# A nanobody interface on an EthD domain-containing protein

The binder covers a bacterial EthD domain-containing protein where a helical patch, rich in glutamates, lies beside a strand and loop bearing hydrophobic side chains. The binder is a 120-residue nanobody (VHH), numbered sequentially along its chain rather than by an antibody scheme. All structures and outcomes are computed, not measured, with each effect drawn from a comparison of predicted interfaces.

Target sequence: MLYGEPERPEEFDHYYDQTHVPLASKMRGLSRWTITKFEPAPDGTPPPYYYAAELYAETREALEEVLASDEGRAANADVEEFATGGAVYCFGPEVDVPVEGSSR

Starting binder sequence: DVQLVESGGGLVQPGGSLRLSCAASGDVSSIFDAGWYRQAPGKQRELVATITSYGKGNYADSVKGRFTISRDNAKNTVYLQMNSLRPEDTAVYYCNALVSTGGPEYYNYWGQGTLVTVSS

Computed backbone of the complex, before any changes:
């Protein structure tokens, strides 16, 4: 999920951390969940997206079932309470790209 | 430019049946996950049923065994078959869906609602 720049960033951040994350954390069947708050450019230009939430499951079908669960529906419905800059959903398989380095 | 348009609401006697339709109109390529919600007067909106992109349904306990959600991906339409209707099913029914206009991005849309009245 990608969130657009909200009308009131401080209210977005507060609601997301205090209300949305606890509610969305009730979802079962995710293998990983990450949140990124994007930083402005060095000149202060806002990023094209404000927040990213990455939700992972073993299969696309498993991910859709998490989102269709009672907890997943509640999390999705809650998005309209804070996402004044809109929210965009994208789906796809993750592919690991090997990196050359010293550690495994 | 995308709209979800519900239809099929109306007045029905207890024990009767209705079929709601939710058609995505405009420049629509596909619908991903979708669902039906309802709001009775003086009550909060509640989830009724959801359907995955591949057709698996999930239901609120209050409607299990009576309601069936389905979809026709070729028509970009989602359906709610409501059987054994009760007066407590009286509400405005709303469609909600993730919709794509041809890109990889999906956006969340709500319909305007269709009224279902169950009364003797």

Each variant is built on the running best, initially the starting design, and compared with it. Mutations are always in the binder.

## CDR3 and neighboring loops

N96→H alters a CDR3 asparagine that only grazes target N76. Swapped into the running best, the change impairs predicted binding. The binder can no longer be placed with confidence, possibly because the ring is too bulky here.

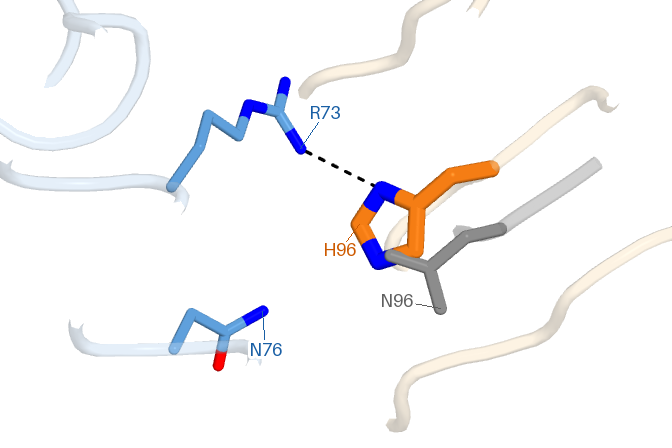
N96→H beside target R73 and N76, with the old side chain in gray, the new one in orange and target residues in blue. Throughout, dashed lines are the polar contacts of just the one model drawn; the text follows the consensus of the predictions, so the two can differ.

L98→I replaces a CDR3 leucine that packs against target Y89 and F91. When placed in the running best, it shifts predicted binding unfavorably. No reliable pose emerges. Isoleucine is similarly hydrophobic but branches nearer the backbone, so shape probably matters against these rings.

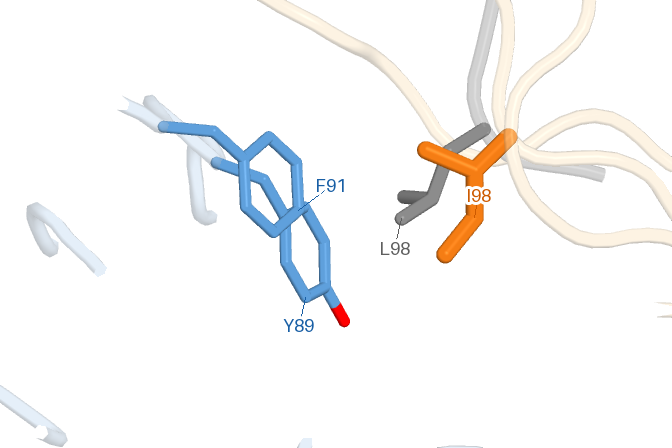
L98→I beside target Y89 and F91.

D33→E lengthens a CDR1 acid that sits near the like charge of target E64. Binding is expected to hold, and D33 stays. Glutamate reaches target L67 and A68 but remains close to E64, so the added packing presumably leaves the repulsion unresolved.

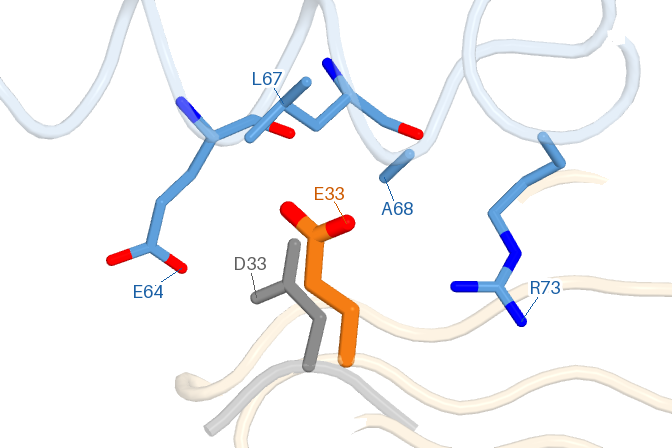
D33→E with target E64, L67, A68 and R73.

N58→D and Y106→L enter together. N58 in CDR2 hydrogen-bonds to the backbone of target A68, while Y106 in CDR3 pairs its backbone with target Y89 and packs against Y89 and F91. Put simply, the pair is predicted to make this binder stick much less tightly. The pose becomes uncertain. An extra acid near an acidic surface and a lost aromatic ring are both plausible causes, and this variant cannot separate them.

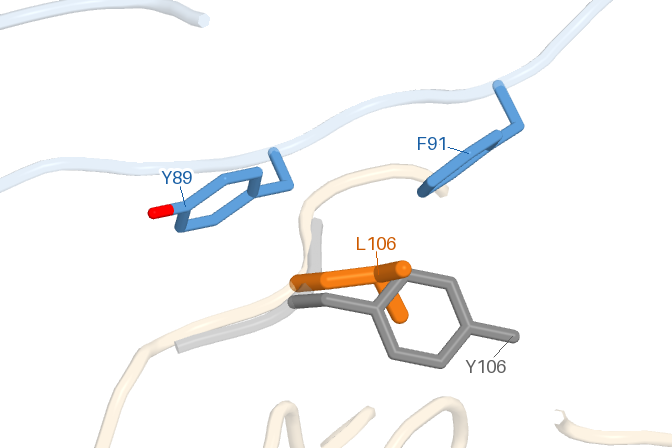
Y106→L beside target Y89 and F91.

Y107→I changes a CDR3 tyrosine resting on target V88. Swapped into the running best, it does not appreciably alter predicted binding and is not kept. Isoleucine still packs on V88, although binder Y106 loses its packing on target Y89. An aliphatic side chain apparently serves as well as a ring.

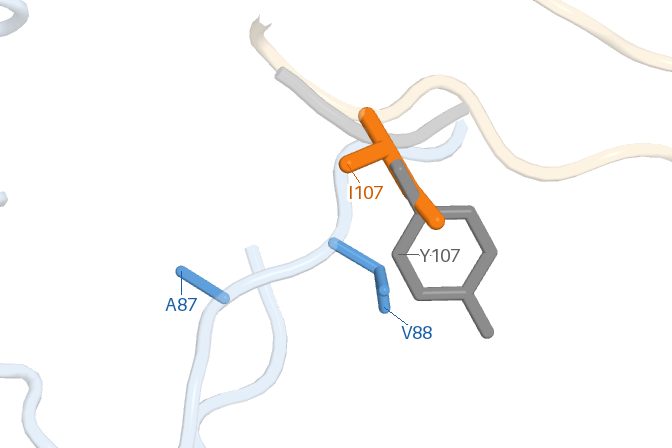
Y107→I beside target A87 and V88.

L98→Y returns to the leucine against target Y89 and F91. In the running best, it shifts modelled binding unfavorably. The complex has no dependable pose. Together with the isoleucine result, this suggests a space that suits leucine's particular size and shape.

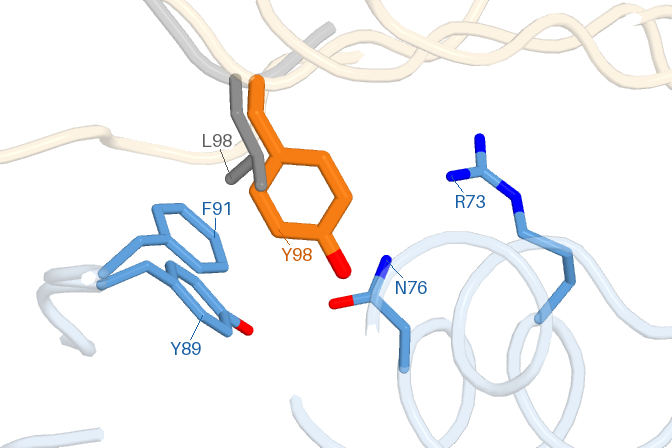
L98→Y with target R73, N76, Y89 and F91.

## CDR2 and the helical patch

N58→Q extends the amide that bonds to the backbone of target A68. Binding is expected to hold, and N58 stays. Glutamine loses that bond and only brushes target E65, A68 and S69, so the bond seems dispensable.

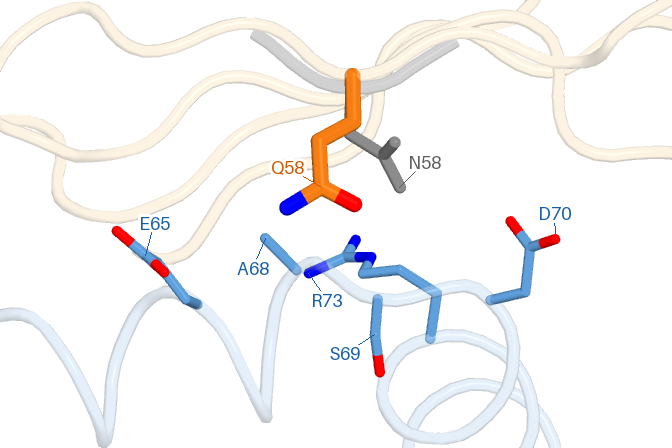
N58→Q with target E65, A68, S69, D70 and R73.

T50→S removes a methyl group from a CDR2 residue that hydrogen-bonds to the backbone of target A68 and packs on R73. The mutation is predicted to make this binder stick more tightly, and the variant becomes the running best. Serine keeps both interactions and adds packing on A68. Elsewhere, binder Y37 gains a hydrogen bond to target R73, binder N58 gains one to target D70, and binder T52 packs on target E65. The smaller side chain may let this whole face settle closer.

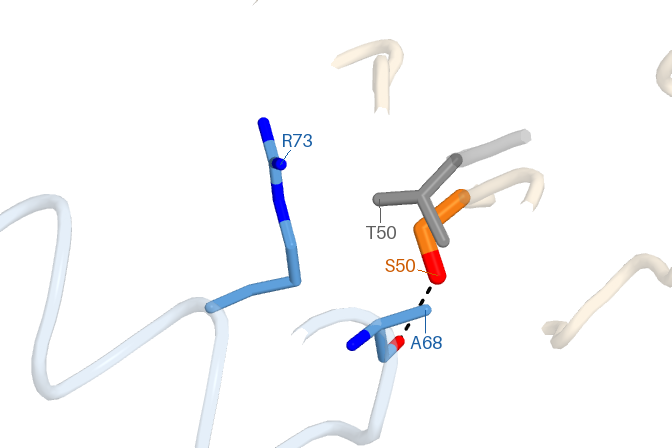
T50→S beside target A68 and R73.

Y54→R replaces a CDR2 tyrosine that packs on target E61 and E64 and hydrogen-bonds to E65 and the E61 backbone. Swapped into the running best, the change impairs predicted binding. Arginine packs on E61 and forms a salt bridge with it, but the other contacts disappear, as does the packing of binder T52 on target E65. An exposed ion pair probably cannot replace a ring lying across the helix.

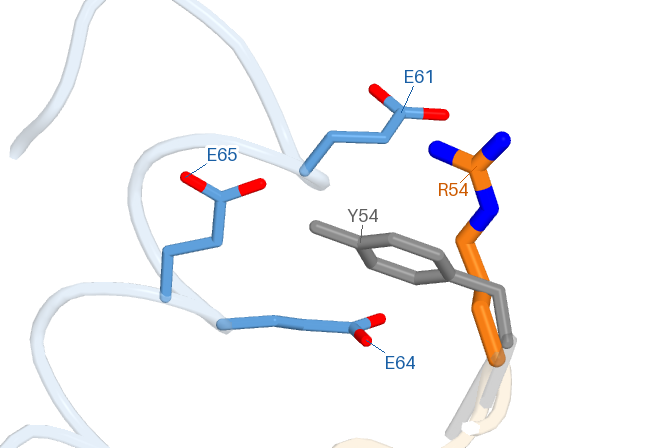
Y54→R with target E61, E64 and E65.

## CDR3 and CDR2 along the strand and helices

N108→S shortens a CDR3 residue that hydrogen-bonds to target N76. In the running best, it leaves predicted binding about where it was and is not adopted. Serine only skims target N76 and Y89, and binder N58 loses its bond to the target A68 backbone. Neither bond appears essential.

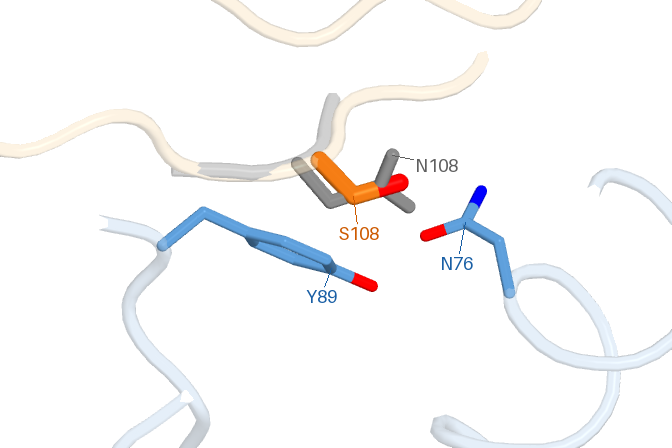
N108→S beside target N76 and Y89.

T52→N alters a CDR2 threonine packed against target E64 and E65. Binding is expected to fall sharply. No trustworthy pose remains to explain the loss, though a longer, more polar amide may fit poorly so close to the helix.

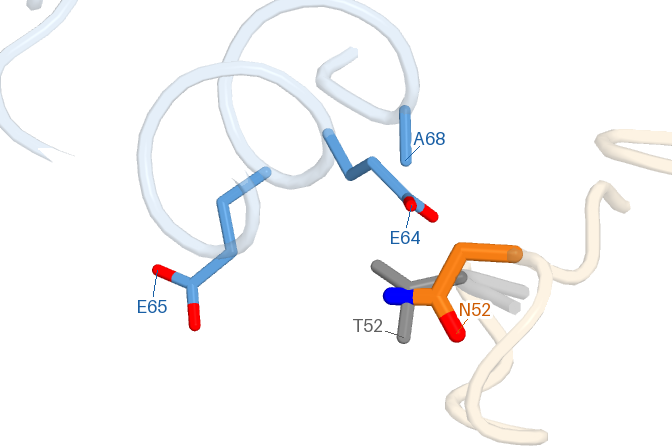
T52→N with target E64, E65 and A68.

Y107→N revisits the tyrosine on target V88. The mutation is predicted to make this binder stick less tightly. Asparagine makes only marginal contact with target A87 and V88, and binder Y106 stops packing on target Y89. The tolerated isoleucine variant shares that second loss, so missing hydrophobic cover on V88 is the likelier cause.

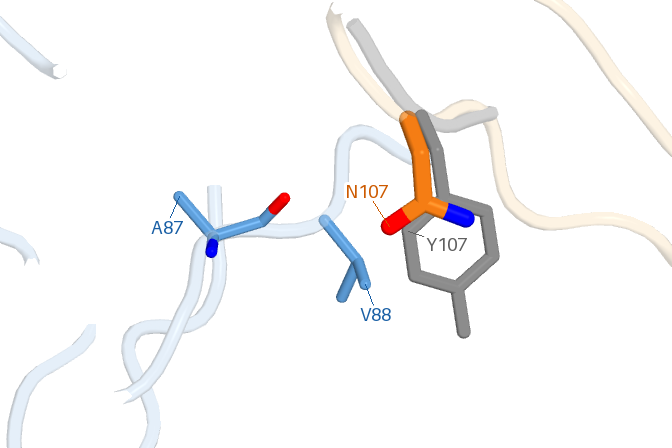
Y107→N beside target A87 and V88.

P104→S replaces a CDR3 proline that scarcely reaches target Y89 and C90. Swapped into the running best, it does not noticeably alter modelled binding, and P104 stays. Serine is just as peripheral, which suggests that the interface depends little on this side chain.

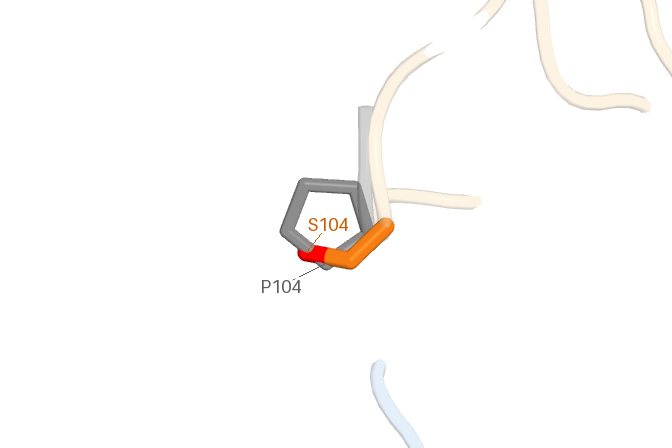
P104→S, with no target residue close enough to be drawn.

## The three CDRs at the helical patch

D33→G and Y54→F enter together. D33 lies near the like charge of target E64, while Y54 packs on target E61 and E64 and hydrogen-bonds to E65 and the E61 backbone. Placed in the running best, the pair shifts predicted binding favorably, and both mutations are carried forward. G33 just grazes target R73, and F54 keeps the packing without the hydrogen bonds. Relief of charge repulsion is a plausible reason, and the tyrosine hydroxyl seems unnecessary, but neither mutation can be credited alone.

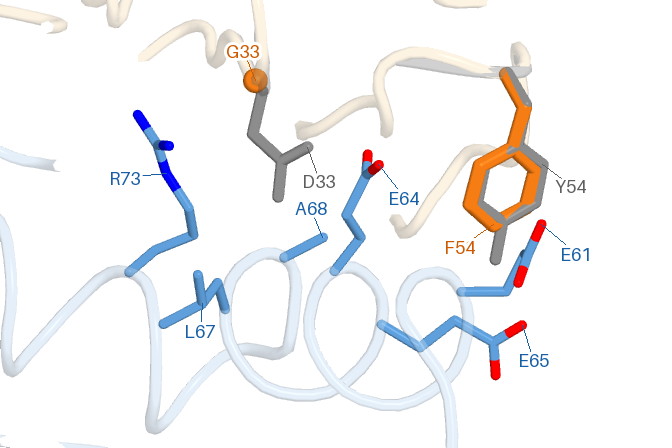
Y54→F and D33→G with target E61, E64, E65, L67, A68 and R73.

N96→M replaces an asparagine that now hydrogen-bonds to target R73 and N76. Binding is expected to fall. Methionine packs on N76 but makes neither bond. Since histidine also fared worse, the position appears to prefer a compact polar side chain.

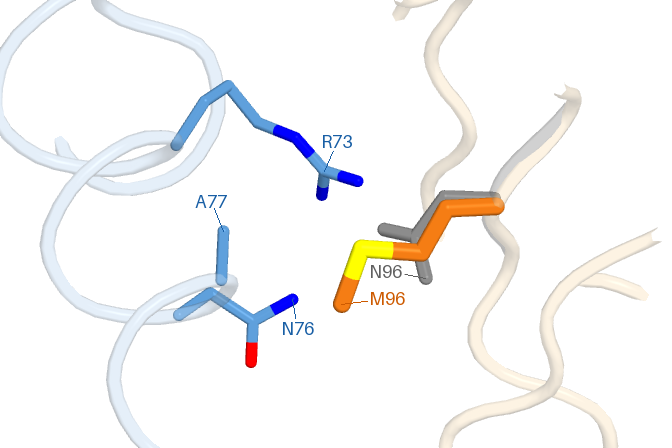
N96→M with target R73, N76 and A77.

F32→G removes a CDR1 ring that packs on target R60, E64 and F91. The mutation is predicted to make this binder stick more tightly, giving a new running best. Glycine makes no lasting target contact, but binder F54 gains packing on target E65, and binder L98 regains packing on target F91. The ring may have hindered its neighbors, or glycine may let the loop relax; the contacts do not settle this.

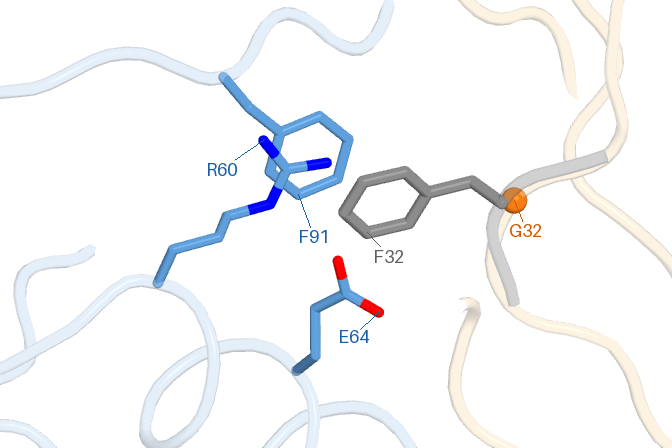
F32→G with target R60, E64 and F91.

S53→I changes a CDR2 serine that hydrogen-bonds to target E64 through both backbone and side chain. Swapped into the running best, it severely impairs predicted binding. The binder has no well-defined placement. Isoleucine lacks the hydroxyl and probably crowds the carboxylate with a branched hydrocarbon.

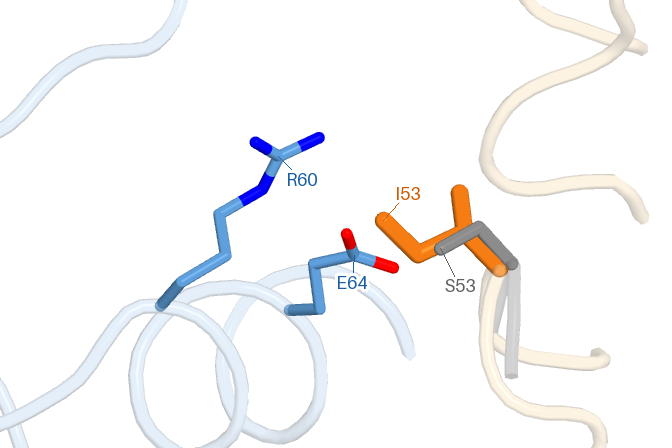
S53→I, with the variant laid onto the earlier design's pose, beside target R60 and E64.

## The resulting interface

The best design overall carries F32→G, D33→G, T50→S and Y54→F. Its interface is confidently modelled, and its predicted binding is far better than that of the starting design.

Final binder sequence: DVQLVESGGGLVQPGGSLRLSCAASGDVSSIGGAGWYRQAPGKQRELVASITSFGKGNYADSVKGRFTISRDNAKNTVYLQMNSLRPEDTAVYYCNALVSTGGPEYYNYWGQGTLVTVSS

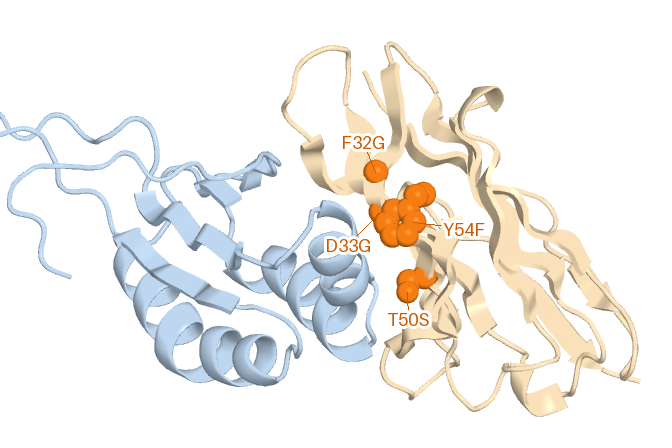
The final complex, with the target in pale blue, the binder in pale orange and the side chains that differ from the start as orange spheres.

On the target helix bearing E61, E64, E65 and A68, the predictions favor a close-fitting CDR2: a small hydroxyl side chain at binder positions 50 and 53, threonine at 52 and an aromatic ring at 54. Binder K56 adds a salt bridge to target E65. In CDR1 they favor glycine at 32 and, at least alongside F54, glycine in place of the acid at 33.

Against target V88, Y89 and F91, they favor leucine at binder position 98 and a hydrophobic side chain at 107, with Y106 pairing along the strand. Target R73 and N76 suit the compact amide of binder N96. The binder framework also takes part, though it was never varied: Y37 and L47 meet target R73, while R45 and W110 meet target E80. Binder positions 104 and 108 tolerate serine, and 58 tolerates glutamine.

The predictions argue against enlarging binder residues 52, 53 or 96, reshaping L98, placing a small polar residue at 107, or trading the ring at 54 for a positive charge, even on this acidic surface.